Side-chain changes in a nanobody directed at a Pedobacter PIN domain protein

The target is a PIN domain-containing protein from Pedobacter.

Target sequence: MTLLLDTNIILDIILVREPFFQDSSKIFELIDGTIIKRCITASSITDIYYIVKKNSGHSNAISFIESLIITVDPLNVNRDTITLALHSNFSDFEDAVQSASAELNNVDFIISRNTKDFTAGKIPAQTPTDFLKKHKNN

Starting nanobody, numbered sequentially along the chain: EVQLVESGGGLVQPGGSLTLSCAASGSTFHLIVMAWYRQAPGKKRELVAGISSIDAINYADSVKGRFTISRDNAKNSVYLQMNSLRAEDTAVYYCAVIIRSRDRFVHWGQGTLVTVSS

The predicted pose of the binder on its target:
Amino acid sequence: MTLLLDTNIILDIILVREPFFQDSSKIFELIDGTIIKRCITASSITDIYYIVKKNSGHSNAISFIESLIITVDPLNVNRDTITLALHSNFSDFEDAVQSASAELNNVDFIISRNTKDFTAGKIPAQTPTDFLKKHKNN
Amino acid sequence: EVQLVESGGGLVQPGGSLTLSCAASGSTFHLIVMAWYRQAPGKKRELVAGISSIDAINYADSVKGRFTISRDNAKNSVYLQMNSLRAEDTAVYYCAVIIRSRDRFVHWGQGTLVTVSS
């Protein structure tokens, strides 16, 4: 099973932001009898960099990203991704790019706080809470 | 593997103070978040305070201004200074850590009881 993690899933963890911190953290635990692949777009990584740098400086941002990519696989955002996003019905282009990246990489679910942001796309979105309810915690 | 040792719980009067400690030990790991949760009888476990590797701090509204979280990276330890304790602070307090891992991301301590009573 392959998940694309929206930028805020990662930020909720590293910034310790409730109400989503606990369930977002549980997304990284193995679900019983299932192998979970966790992905993030390259553009989300640059967004995470700037937010962490603003909070704690360049060195801490680089260190966090090094840690992140051990457990989460970066996905490309390339011409095909951009072309698919440009022809979508999304009103927010960043969400269009996330949905296009998910589609082109055979992602099963987008994990996001705001699932309504992804209803225009083909890949279903779930909150951390709803995903955990449907797929059982470890 | 990672082991968590909590200490500092006990019985205290309303208005009193306690310091909780949690030390993480084991093989090589990189701590991302260290946090304190609590669970009162019949209630769900709730976040009390958390501190991340980038020094972001969050407090539950119910403890803000009374509790202070801190860490010592050299000792892989997190501390919770609890001041102005109230009866509603009575709970089992759990240390939780988030480490870099593909298998088990969240680790929990065994819990330490804090009782606030006259």

All structures and binding outcomes described here are computed predictions rather than measurements.

Design 1. Engineered into the starting nanobody, the first parent, N58I greatly loosens predicted binding. In CDR2, N58 lies against target V16 and hydrogen-bonds to its backbone. Isoleucine cannot make that bond and branches close to the main chain. The variant has no reliably modelled pose, so the effects of polarity and shape cannot be separated.

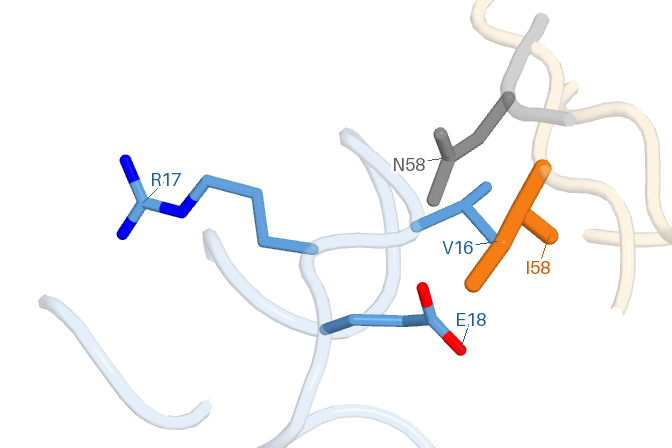
N58I beside target V16, R17 and E18, with the old side chain in gray, the new one in orange and target residues in blue. Here and below, any dashes link polar atoms that lie close in one sampled model; only those that persist from model to model count as bonds in the text.

Design 2. Carrying A56N+D103E, the nanobody is predicted to bind more weakly than the parent. A56 in CDR2 rests on target L15, while D103 in CDR3 shares a main-chain hydrogen bond with target L30. The new contacts are uncertain. A larger, polar asparagine may suit the leucine poorly, but this pair does not isolate either change.

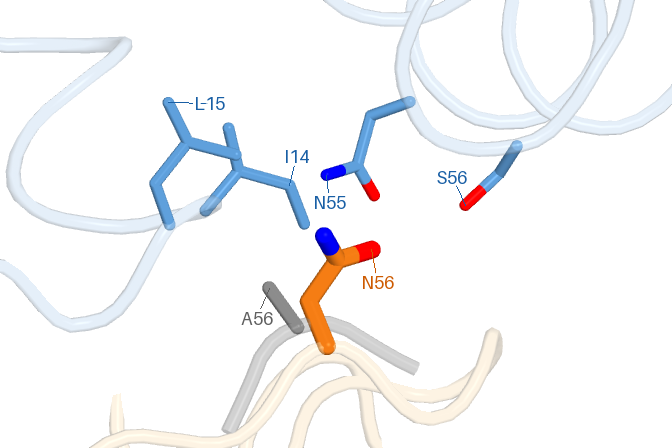
A56N, with the variant laid onto the parent's pose, near target I14, L15, N55 and S56.

Design 3. The modelled interaction between the target and the I51V+S101P variant suffers. In the parent, I51 in CDR2 only grazes target V16, as S101 in CDR3 does target T71. Such marginal contacts do not explain the loss, and the variant cannot be placed with confidence. Proline may restrict the shape of CDR3, or valine may support CDR2 less well.

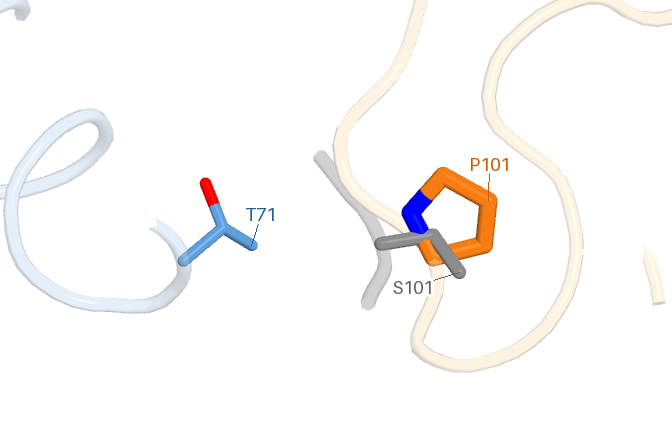
S101P beside target T71.

Design 4. Introduced into the parent, N58G tightens predicted binding, and this design becomes the new parent. Glycine gives up the hydrogen bond to target V16 and most of the contact with it. Framework L47 gains packing against target F21 and a backbone hydrogen bond to target Q22, and R102 in CDR3 reaches target I70. In exchange, binder V33, D103 and F105 lose contacts with target V16, L30 and S25, respectively. Removing the side chain may let the nanobody settle differently. Since the asparagine's bond is dispensable, the cost of N58I more likely comes from its shape.

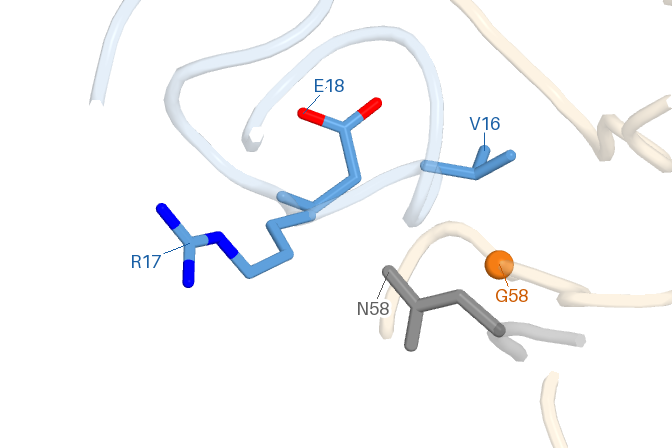
N58G beside target V16, R17 and E18.

Design 5. With I54V+I98V, the nanobody is expected to be a weaker binder than the parent. V54 in CDR2 retains the contacts with target I14, V52, S56 and N60, including the backbone hydrogen bond to S56. V98 in CDR3, however, scarcely reaches target F21, against which isoleucine packs. Binder V33 regains target V16, while L47 loses its bond to target Q22. Poorer coverage of the F21 ring is a plausible cause, although neither change is tested alone.

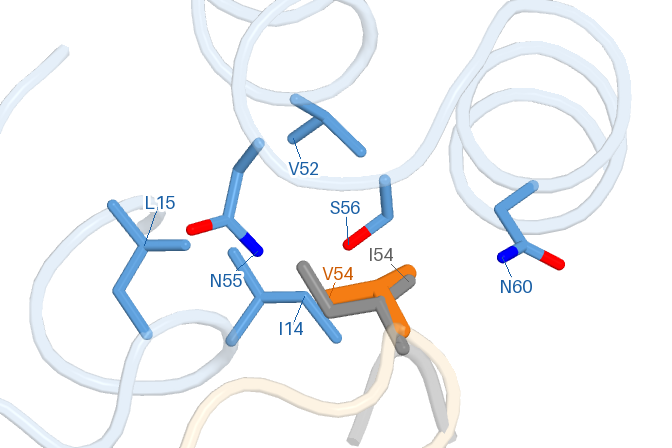
I54V among target I14, V52, S56 and N60.

Design 6. The predicted interaction of the I54Y variant with the target suffers severely. Binder I54 fits among target I14, V52, S56 and N60, and no dependable pose emerges with tyrosine. This partly hydrophobic site probably accommodates an aliphatic side chain more readily than a long, rigid phenol.

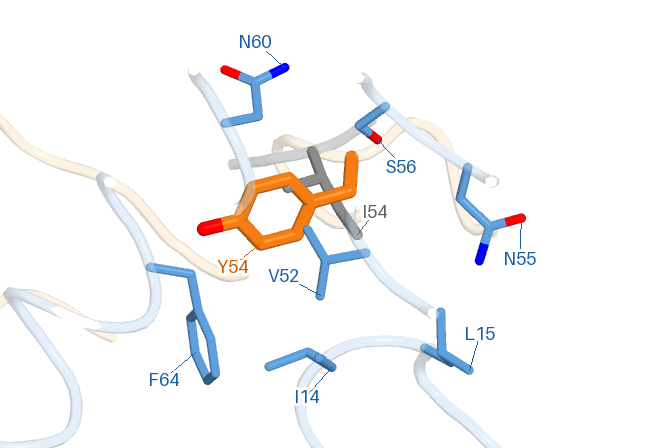
I54Y among target I14, V52, S56, N60 and F64.

Design 7. Built into the parent, V33I+S52Y sharply loosens computed binding. V33 in CDR1 contacts target F21, and S52 in CDR2 sits against target I14, hydrogen-bonding to its backbone. The variant's placement is unresolved. Tyrosine holds its hydroxyl much farther out than serine and could both break that bond and crowd the site, though the larger residue at 33 may contribute.

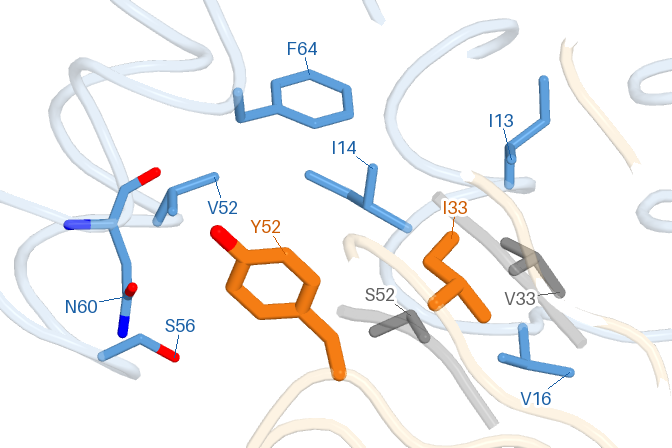
V33I+S52Y with nearby target residues, including I13, I14 and V16.

Design 8. Carrying G50V+R104W, the nanobody is predicted to bind less tightly than the parent. G50 in CDR2 only brushes target V16, whereas valine packs against target V16 and F21. R104 in CDR3 has no stable partner, whereas tryptophan lies against target F28, F64, L68 and T71 and hydrogen-bonds to T71. Meanwhile, framework Y37 loses target Q22, and L47 loses both target E18 and its bond to Q22. The added bulk may gain local contacts at the price of displacing the framework.

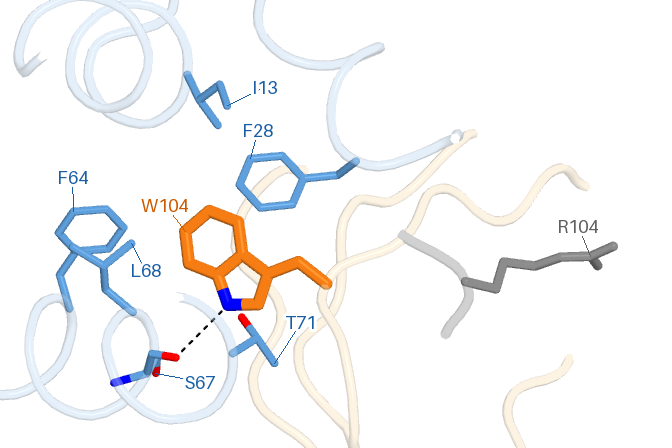
R104W, with the parent laid onto the variant's pose, near target F28, F64, L68 and T71.

Design 9. The computed interaction between the target and the G50Y+S52G variant deteriorates greatly. Glycine at binder position 52 removes the hydroxyl that bonds to target I14, while tyrosine at 50 introduces a large ring where the parent approaches target V16. Either could be damaging, and there is no trustworthy pose to distinguish them.

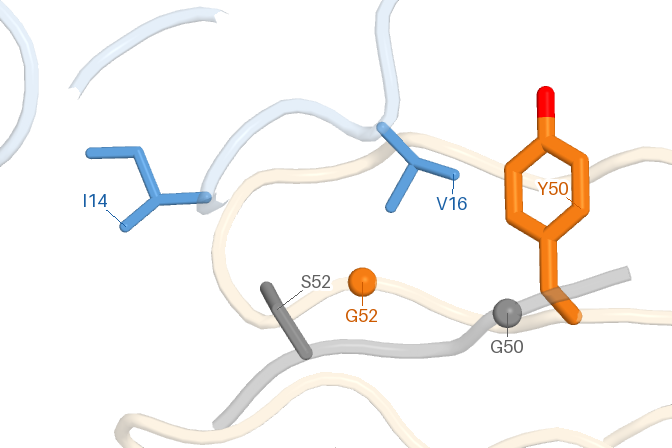
G50Y+S52G beside target I14 and V16.

Design 10. Engineered into the parent, R100M+V106I greatly tightens predicted binding, and both CDR3 changes are carried forward. R100 lies against target S67 and I70, whereas methionine contacts target S67 and L68. I106 meets target E29 just as valine does. H30 in CDR1 now packs against target S67 and I70 and hydrogen-bonds to S67, although binder R102 loses its salt bridge to target D73 and F105 leaves target T71. A flexible, uncharged methionine may suit this helical surface and leave room for H30, but the gain can be assigned only to the pair.

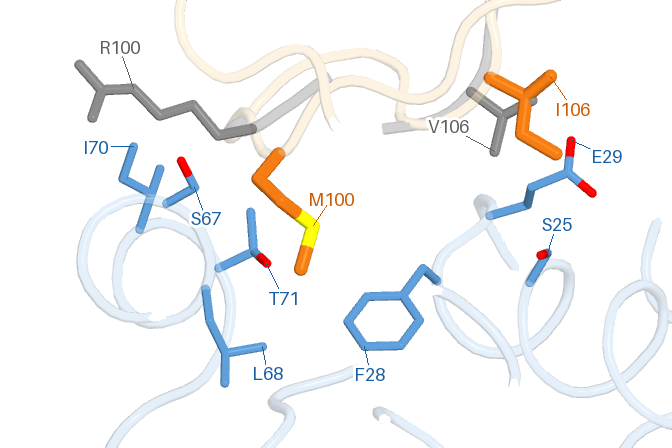
R100M+V106I with target F28, E29, S67, L68 and I70.

Design 11. With D103E, the nanobody is expected to bind about as well as the parent, which is retained. Neither acidic side chain makes a lasting target contact from this CDR3 position. This points toward A56N as the liability in design 2, with the caveat that the parent there is different.

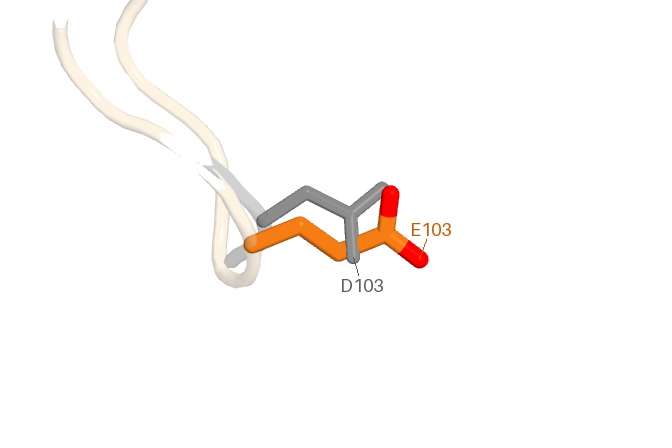
D103E, with no target residue close enough to be drawn.

Design 12. The modelled interaction between the target and the T28I+D103E variant is essentially unaffected, and neither change is kept. Binder position 28 in CDR1, like 103, has no consistent contact before or after. Added hydrophobicity seems to offer little where it meets no target surface.

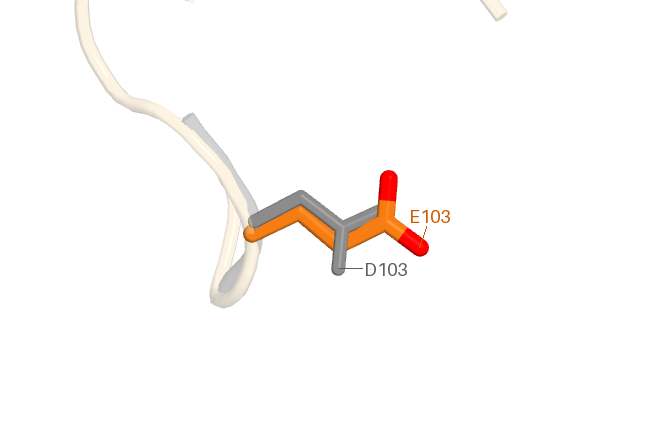
The D103E change of T28I+D103E, with no target residue near enough to show.

Design 13. Introduced into the parent, G50W+I54S drastically loosens predicted binding. Tryptophan puts the largest side chain at a binder position close to target V16, and serine removes most of the nonpolar surface that I54 presents to target I14, V52 and S56. No reliable complex is obtained. Crowding at 50 and lost packing at 54 would both fit the earlier designs.

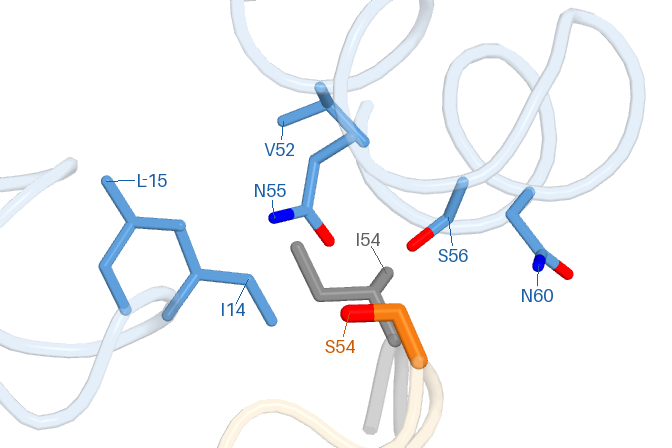
I54S, with the variant laid onto the parent's pose, among target I14, V52, S56 and N60.

Design 14. Carrying V33F, the nanobody is predicted to be a weaker binder than the parent. Valine contacts target I13 and F21, while phenylalanine contacts target V16 and F21. Binder Y37 and L47 lose the same contacts with target Q22 and E18 as in design 8. The recurrence suggests that extra bulk near target V16 and F21 pushes the framework away.

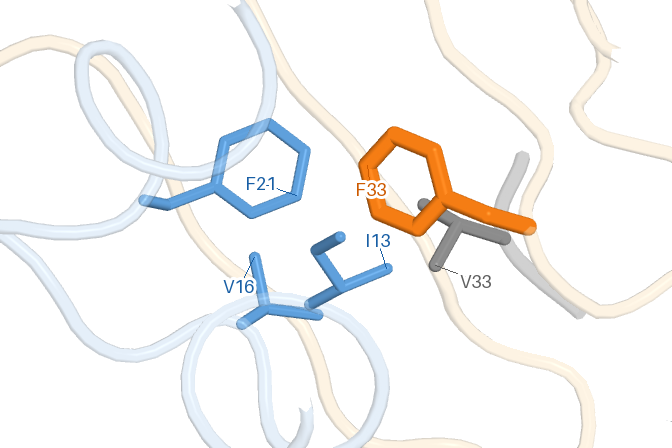
V33F beside target I13, V16 and F21.

Design 15. The computed interaction of the I57A+M100Y variant with the target suffers heavily. Position 57 in CDR2 remains marginal to target V16, but Y100 abandons methionine's contacts with target S67 and L68 and merely skims target T71. Binder I99 gains target I13 and R102 recovers its salt bridge to target D73, while binder V33, Y37 and L47 lose packing with target F21, Q22 and E18, respectively. The rigid ring may not fit where methionine does, although a structural effect of I57A cannot be excluded.

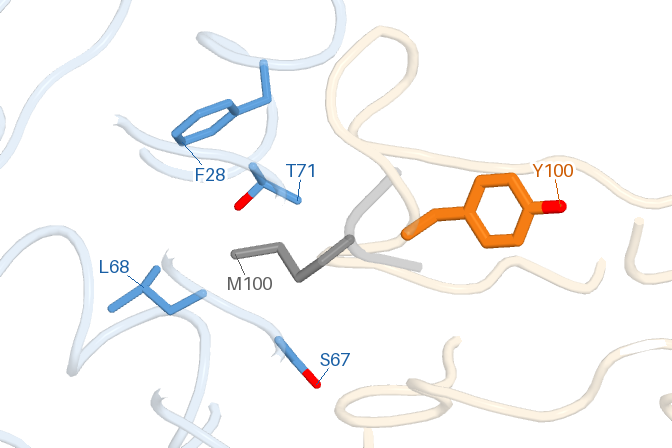
M100Y near target F28, S67, L68 and T71.

Design 16. Built into the parent, S53V+A56L loosens modelled binding. Within CDR2, position 53 hardly meets target I14 with either side chain, and L56 keeps target L15 while adding target N55. These contacts do not account for the decline. Together with design 2, it hints that position 56 prefers a small residue, though both tests involve a second change.

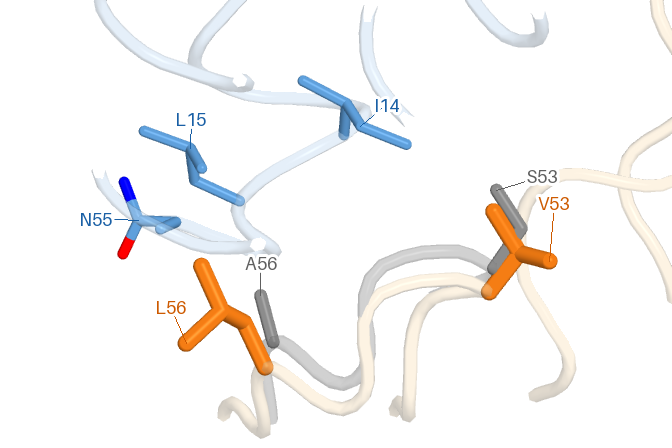
S53V+A56L beside target I14, L15 and N55.

Design 17. With F29E+I98L, the nanobody is predicted to bind more strongly than the parent, and both changes are kept. Binder position 29 in CDR1 has no persistent target contact as either residue. L98 packs against target F21 as isoleucine does, and binder M100 now also reaches target F28. Leucine's different branching may adjust CDR3 favorably, but an indirect contribution from F29E remains possible.

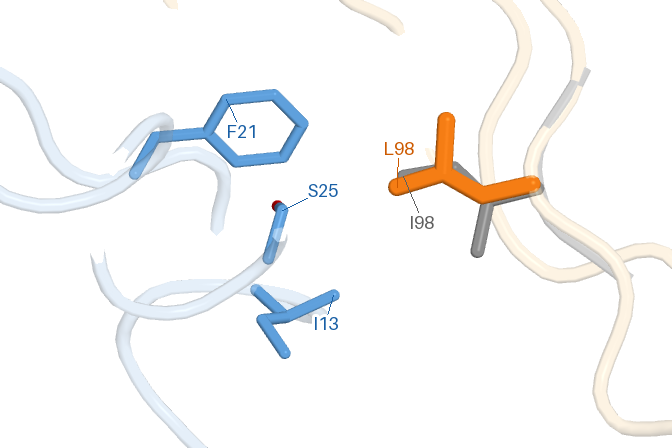
I98L beside target I13, F21 and S25.

The best design overall is design 17, which carries F29E+N58G+I98L+R100M+V106I. Its interface is modelled with confidence, and its predicted binding is far better than that of the starting nanobody.

Final sequence: EVQLVESGGGLVQPGGSLTLSCAASGSTEHLIVMAWYRQAPGKKRELVAGISSIDAIGYADSVKGRFTISRDNAKNSVYLQMNSLRAEDTAVYYCAVLIMSRDRFIHWGQGTLVTVSS

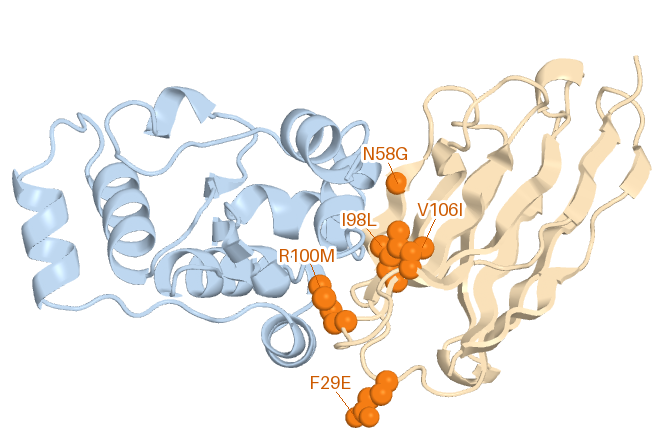
The final complex, with the target in pale blue, the binder in pale orange and side chains that differ from the start as orange spheres.

The predictions favor a binder that covers this target's hydrophobic patches with closely fitting, mostly aliphatic side chains. Binder V33, L47 and L98 gather around target F21. In CDR2, the preferred arrangement is a small hydroxyl residue at 52 for the backbone of target I14, isoleucine at 54 against target I14 and V52, alanine at 56 beside target L15, and glycine at 50 and 58. In CDR3, it is a flexible, nonpolar residue at 100 against target F28, S67 and L68, supported by F105 on target S25 and F28 and I106 on target E29. Binder H30 and R102 add hydrogen bonds to target S67 and the I70 backbone, respectively.

The predictions disfavor aromatic residues at binder positions 33 and 54 and isoleucine at 58. On the weaker evidence of paired changes, they also disfavor added bulk at 50, 52 and 56, loss of the serine at 52, shorter side chains at 54 and 98, and tyrosine at 100. New contacts appear to be a poor trade when they separate framework Y37 and L47 from target Q22 and E18.